Side-chain replacements in a minibinder against pre-mRNA-processing factor 6

The site on pre-mRNA-processing factor 6, a spliceosomal protein, mixes nonpolar and charged side chains across helices and loops. A 64-residue, two-helix binder has to cover the greasy parts without stranding polar groups away from water. All structures and outcomes here are computed predictions, not measurements.

Target sequence: MASMLPSYGGDINDVKKARLLLKSVRETNPSHPPAWIASARLEEVVGKVQAARNLIMRGTEHCQKSEDVWLEAARLMPLDLARGIVTHAVRHLPQSVKIWVKAADLEQEPKAKKQVLRRALEHVPNSVRLWKAAVELEDEEDARIMLSRAVECCPTSVDVSSKVYIYLLASSLFYYL

Starting binder: MTLKEQIEFLEEVVALLQQAIEDIEEAASGGGDSEAAEEAIELLELIVDYLQKVIKRLKRELAQ

This is the structural model for those sequences.
Amino acid sequence: MASMLPSYGGDINDVKKARLLLKSVRETNPSHPPAWIASARLEEVVGKVQAARNLIMRGTEHCQKSEDVWLEAARLMPLDLARGIVTHAVRHLPQSVKIWVKAADLEQEPKAKKQVLRRALEHVPNSVRLWKAAVELEDEEDARIMLSRAVECCPTSVDVSSKVYIYLLASSLFYYL
Amino acid sequence: MTLKEQIEFLEEVVALLQQAIEDIEEAASGGGDSEAAEEAIELLELIVDYLQKVIKRLKRELAQ
């Protein structure tokens, strides 16, 4: 649906036709995420940012289980509002790694990023992507502790996991200084 | 363990982990579970990246 949006070319009749088509799709199937996203992007392209925001927020009400709708809502909002949106989104989609990463990205202060990622790992402890983001924010000692946790929470094949666990055990003994 | 011995140990571990990554890539090209292979490689690369950072710090300390 989003790839079907017309480029802004200045013809008012093309925009009116696209708007009417997208409105019809939303009315026929209000739980269809691409219609809400395409509607919001059309209004954004023509410069009606507040209309785009209103449309995508209605989309979050109708498509509460759509990761894409929540992320689009957060993209269209200024920082403070975007934080509120992702906070609400993780209540509906606590297993969404993309939403948790977006929540961390919206925090400018490293302490706040760490707190978001710690909460994310409580909900999705088997996500290597979340562990990577968290480890990158820690000093060397805390990063080692987090890596030990990541290996425990992110199961791999027995052969790979055994080699990693043996290293981490040896490293723990080595670092006992 | 001396600082030099610590560096040599960690470099050996990195080499072993990089070999494990190559082994997993080879096995996955044979039609295995490519999603599980990618996840394992990502985890191993995270560990390698950490160890290389530690090695860099230790080499800096050795040069002082």

Residues numbered up to 64 below are the binder's, and higher numbers are the target's. Each mutant is built on the current lead, initially the starting binder, and compared with it.

1. Leu43→Tyr replaces a second-helix residue resting on target Val128. With it applied, binding is presumably reduced. No reliable pose emerges, perhaps because the bulky phenol does not fit where leucine does.

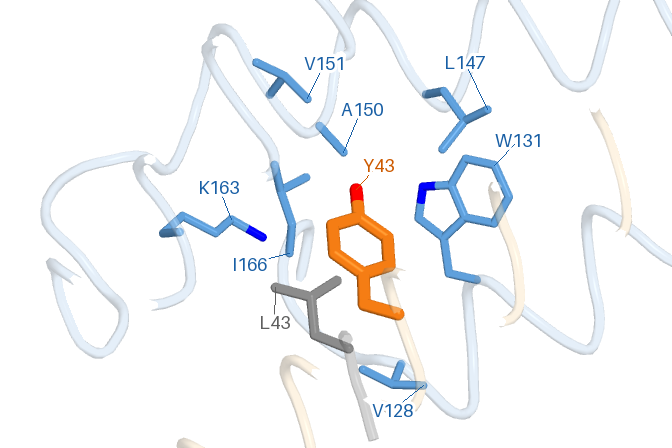
Leu43→Tyr near target Val128, Leu147 and Ala150, with the old side chain gray, the new one orange and target residues blue. Here and below, any dashes link polar atoms that lie close in one sampled model; the text goes by what most predictions agree on, which may be fewer bonds.

2. Glu11→Gln alters a first-helix residue with no stable target contact. The mutant is predicted to be affinity-preserving. The pose moves, but glutamine also stays clear of the target, so this charge seems dispensable.

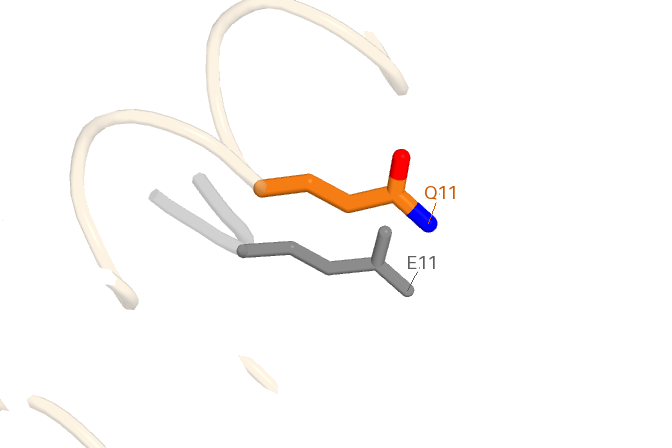
Glu11→Gln, with no target residue near enough to draw.

3. Ile24→Leu changes a first-helix contact with target Val160. As a result, predicted affinity holds. Leu24 loses that contact in a shifted pose, while Phe9, Leu16 and Leu44 reach target Ser171, Tyr167 and Val164 respectively, which may compensate.

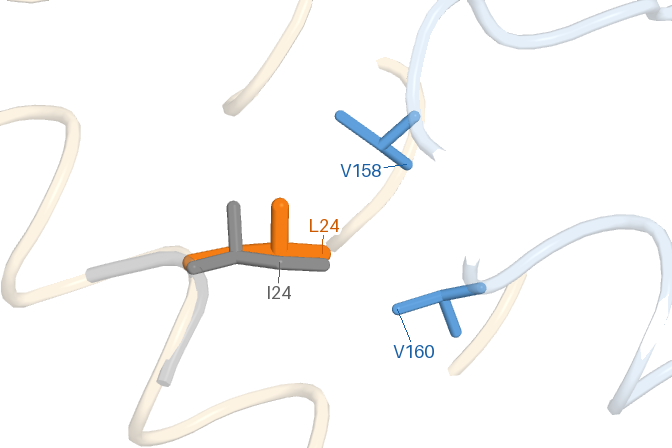
Ile24→Leu beside target Val158 and Val160.

4. Lys53→Glu reverses a second-helix charge that has no lasting target partner. Binding is presumably reduced, and the model finds no dependable pose. Lost contacts cannot explain this, though repulsion from nearby target Glu138 might.

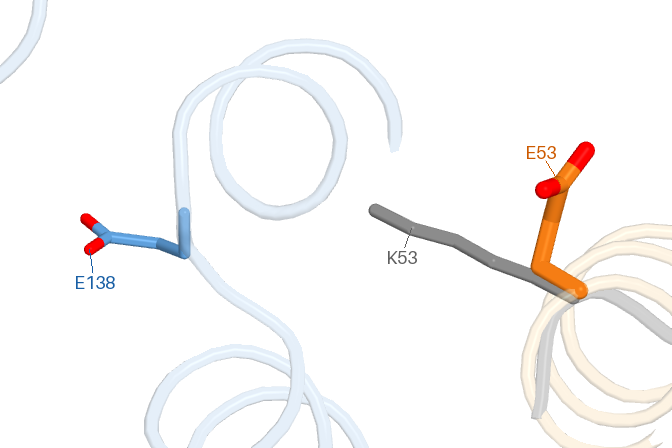
Lys53→Glu laid onto the earlier pose, near target Glu138.

5. Glu39→Thr + Tyr50→Phe alters the second helix twice. Glu39 grazes target Val128, while Tyr50 lies against Glu140, Ala143, Arg144 and Leu147 and hydrogen-bonds to the Glu140 backbone. The mutant is predicted to be affinity-enhancing and becomes the current lead. Thr39 meets target Pro155, and Phe50 keeps the ring's packing without the hydrogen bond. Lower polarity may suit both spots, but their contributions cannot be separated.

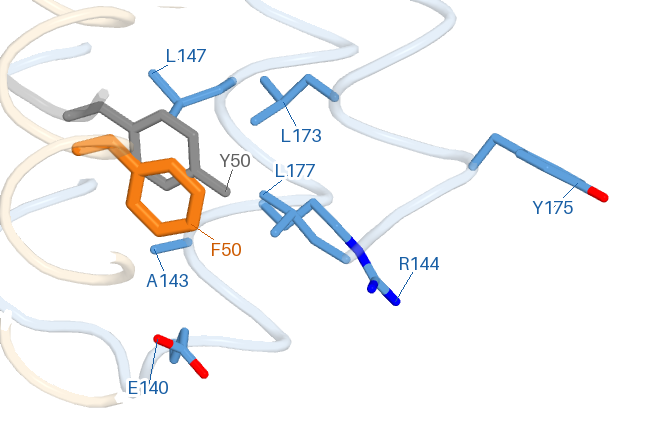
Tyr50→Phe among target Glu140, Ala143, Arg144 and Leu147.

6. Ala36→Leu enlarges a residue early in the second helix that has no regular target contact. Predicted affinity holds. Leu36 reaches target Pro155, Thr156 and Ser157, and Met1 and Val13 also gain contacts, but Arg57 stops packing on Glu140. Covering this fairly polar loop apparently adds little.

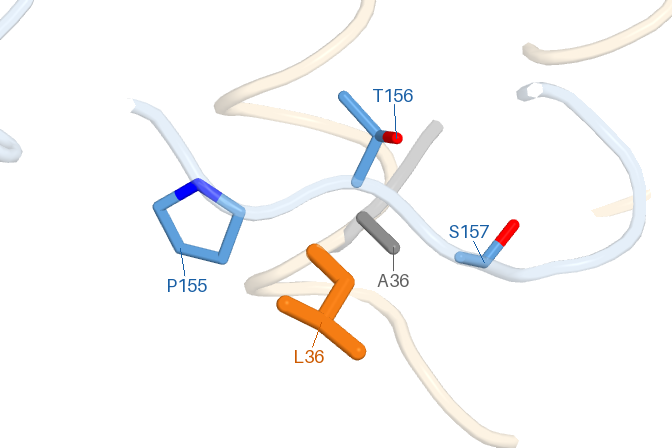
Ala36→Leu beside target Pro155, Thr156 and Ser157.

7. Leu16→Asp puts a charge on the first helix where leucine only brushes target Leu169. With it applied, binding is presumably enhanced, and this becomes the current lead. Asp16 has no stable contact itself. The pose shifts, bringing Gln6 and Phe9 onto target Phe174 and Leu44 onto Val160, while Arg57 stops packing on Glu140. The benefit may come from this reseating, or from attraction to nearby target Lys163.

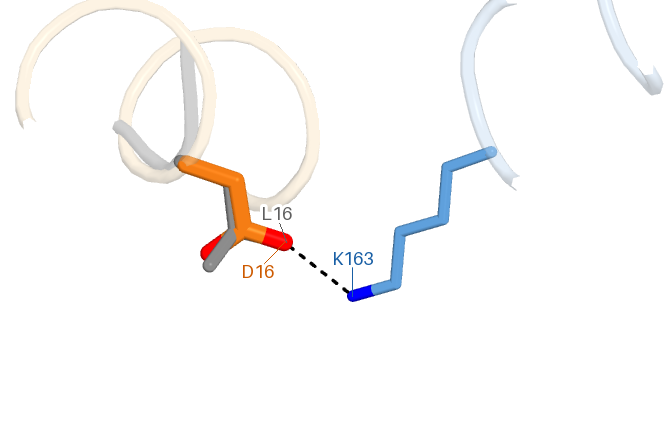
Leu16→Asp near target Lys163, with the old binder laid onto the new pose.

8. Leu43→Ile changes a residue now seated on target Ala150 and Val151. The mutant is predicted to be affinity-lowering. Ile43 retains only Ala150, and Gln6 leaves Phe174, although Arg57 regains its Glu140 packing. Since tyrosine also fares worse here, leucine's shape probably matters as well as its hydrophobicity.

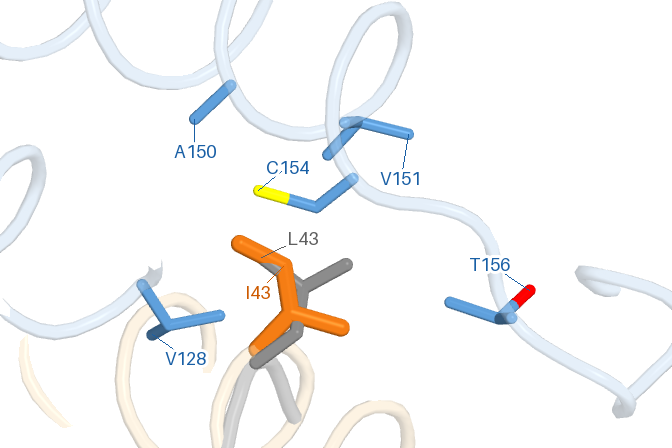
Leu43→Ile near target Val128, Ala150 and Val151.

9. Val13→Ala trims a first-helix residue without a persistent target contact. As a result, predicted affinity increases greatly, and the mutant becomes the current lead. Ala13 settles on target Tyr167, and Phe9 moves there from Phe174. Leu10 meets Ala170, whose backbone hydrogen-bonds with Gln6. The smaller side chain, which also favors helix, plausibly lets the first helix lie closer.

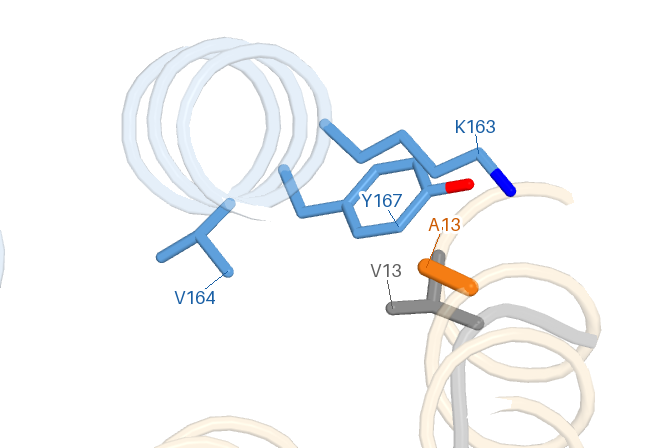
Val13→Ala near target Lys163, Val164 and Tyr167.

10. Glu61→Met replaces a residue late in the second helix that hydrogen-bonds to target Tyr175. Binding is presumably reduced. Met61 merely skims Tyr176. Met1, Phe9 and Leu10 gather on Phe174, while Gln6 and Leu10 lose Ala170 and Leu51 loses Tyr167. The polar link may help hold that end of the target in place.

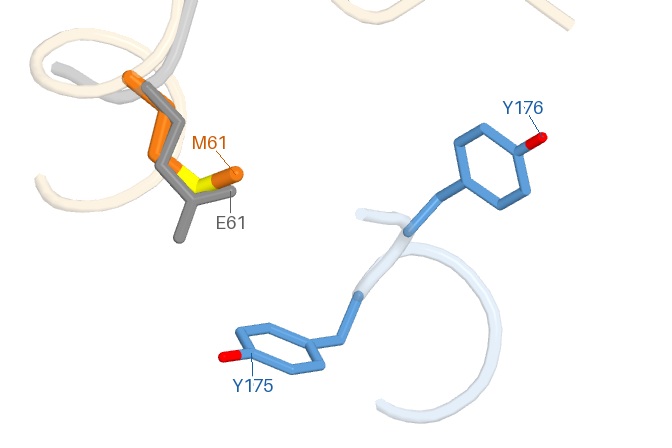
Glu61→Met beside target Tyr175 and Tyr176.

11. Phe50→Asp removes the ring lying against target Glu140, Ala143, Arg144, Leu147 and Leu168. The mutant is predicted to be strongly affinity-lowering, with no credible pose. Aspartate would leave nonpolar surface uncovered and bury a charge near Glu140, both likely costly.

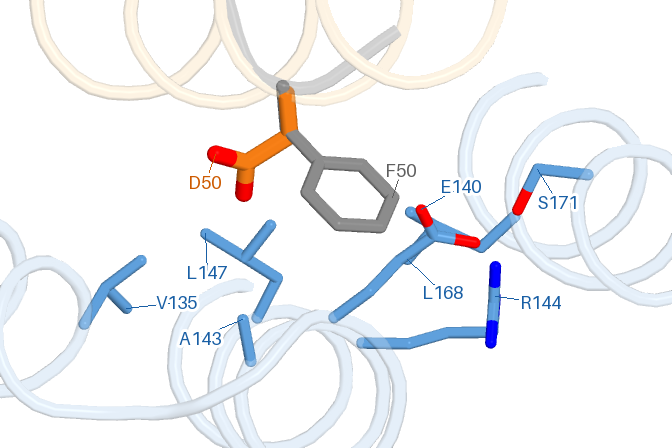
Phe50→Asp laid onto the earlier pose, among target Glu140, Arg144, Leu147 and Leu168.

12. Thr2→Ser + Ser34→Pro changes an N-terminal residue that grazes target Tyr175 and Tyr176, and an early second-helix residue with no firm contact. Predicted affinity holds. Neither new residue engages the target consistently, and Arg57 packs on Glu140 again. Both positions appear peripheral.

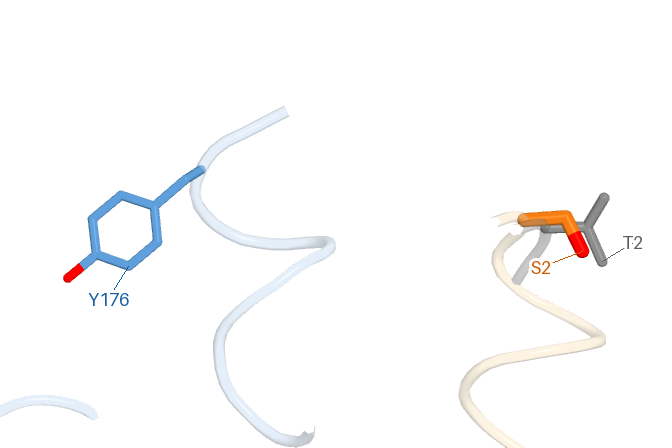
Thr2→Ser near target Tyr176.

13. Leu17→Lys charges a first-helix residue resting on target Tyr167. With it applied, binding is presumably much reduced. Lys17 hydrogen-bonds to Ser172 in a shifted pose and Ala40 reaches Thr156, but Phe9 loses Tyr167 and Ala170, and Gln6 loses its bond to Ala170. A charged group seems to disrupt the nonpolar cluster around the tyrosine.

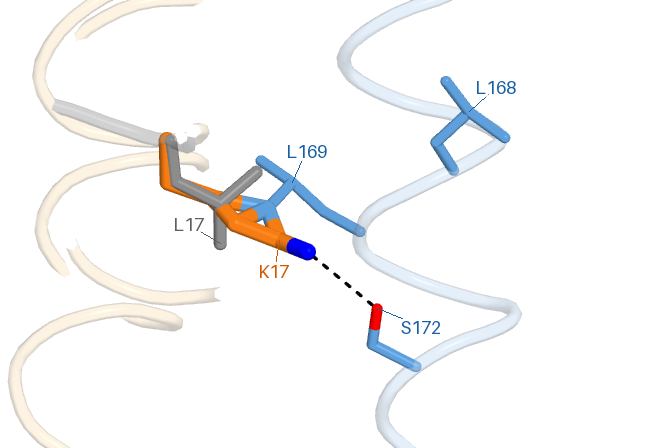
Leu17→Lys near target Leu168, Leu169 and Ser172, with the old binder laid onto the new pose.

14. Ala40→Ser + Glu42→Met alters second-helix residues that, respectively, brush target Pro155 and Thr156 and pack on Val128. The mutant is predicted to be affinity-lowering. Those local contacts persist, yet the distant Ala170 and Tyr167 contacts slip as in mutant 10, with the first helix again favoring Phe174. The contacts do not show which replacement is responsible.

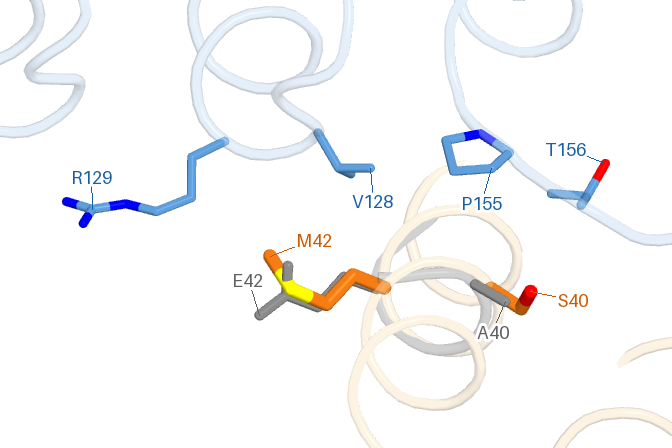
Ala40→Ser + Glu42→Met near target Val128, Arg129, Pro155 and Thr156.

15. Leu46→Val shortens a second-helix residue spanning target Trp131, Lys132 and Leu147. Predicted affinity holds. Val46 keeps only Lys132, Leu43 trades Ala150 for Val128, and Ile47 loses Leu147. A smaller hydrophobic residue seems adequate, despite the sparser packing.

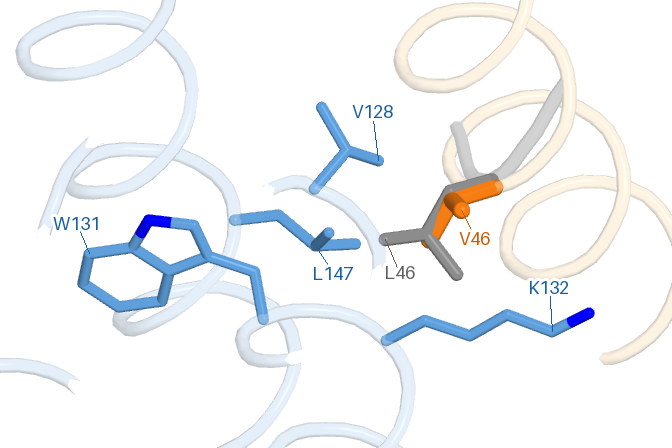
Leu46→Val near target Trp131, Lys132 and Leu147.

16. Thr39→Ser + Leu46→Asn replaces that same leucine and a threonine lightly touching target Asn126, Val128 and Pro155. With both applied, binding is presumably much reduced, and no trustworthy pose remains. A polar amide beside Trp131 and Leu147 is the likelier cause, given that valine is tolerated, but neither replacement is tested alone.

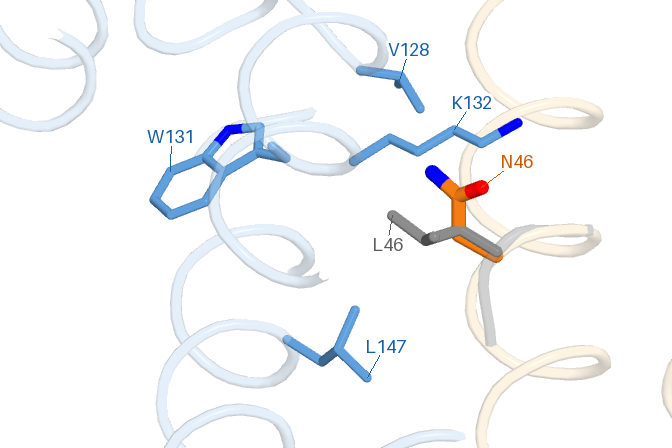
Leu46→Asn laid onto the earlier pose, near target Trp131, Lys132 and Leu147.

17. Leu43→Met + Glu61→Tyr changes the leucine on target Ala150 and Val151 and the glutamate bonded to Tyr175. The mutant is predicted to be strongly affinity-lowering and lacks a convincing pose. Each position has already proved sensitive in the model, so either or both may contribute.

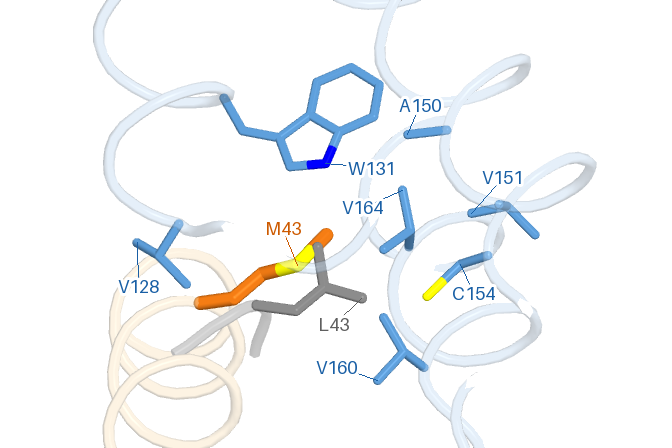
Leu43→Met near target Val128, Ala150 and Val151.

18. Leu3→Ile alters a first-helix residue that packs on target Tyr175 and shares a backbone hydrogen bond with Tyr176. Predicted affinity holds. Ile3 keeps no regular contact, suggesting that this terminal attachment contributes little.

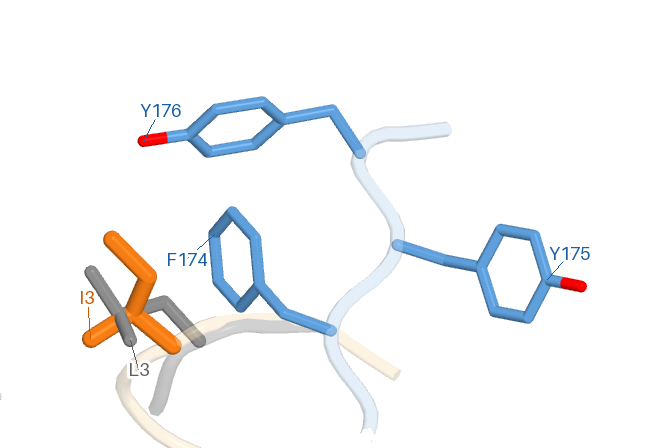
Leu3→Ile near target Phe174, Tyr175 and Tyr176.

The best design overall is mutant 9, carrying Val13→Ala + Leu16→Asp + Glu39→Thr + Tyr50→Phe. It is predicted to bind far better than the start, with a confidently modelled interface. In this complex Asp16 forms a salt bridge with target Lys163 and a hydrogen bond with Tyr167.

Final binder: MTLKEQIEFLEEAVADLQQAIEDIEEAASGGGDSEAAETAIELLELIVDFLQKVIKRLKRELAQ

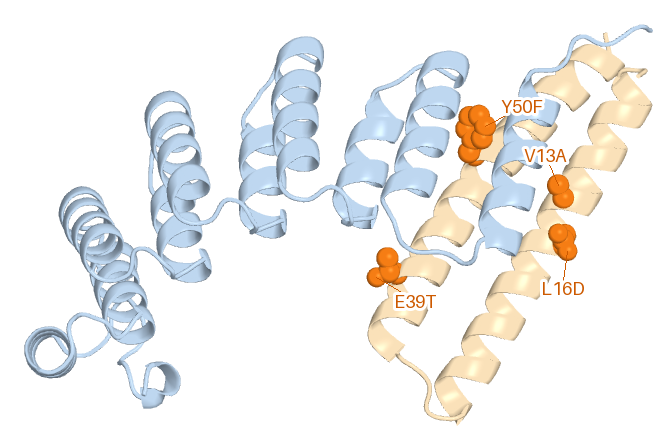
The whole final complex, with the target pale blue, the binder pale orange and side chains that differ from the start as orange spheres.

The predictions favor a binder that covers two nonpolar regions. The second helix needs an aromatic ring at 50 against target Ala143, Leu147 and Leu168, leucine at 43 on Ala150 and Val151, and probably a hydrophobic residue at 46. Around target Tyr167, the first helix does best with a small alanine at 13 and a nonpolar Leu17, supported by Phe9 and by Leu51 from the second helix. Polar groups suit the edges: Asp16 by target Lys163, Gln6 at the Ala170 backbone, Arg57 by Glu140 and Glu61 at Tyr175. The changes to avoid are lysine at 17, aspartate at 50, glutamate at 53, a different shape at 43 and loss of the carboxylate at 61.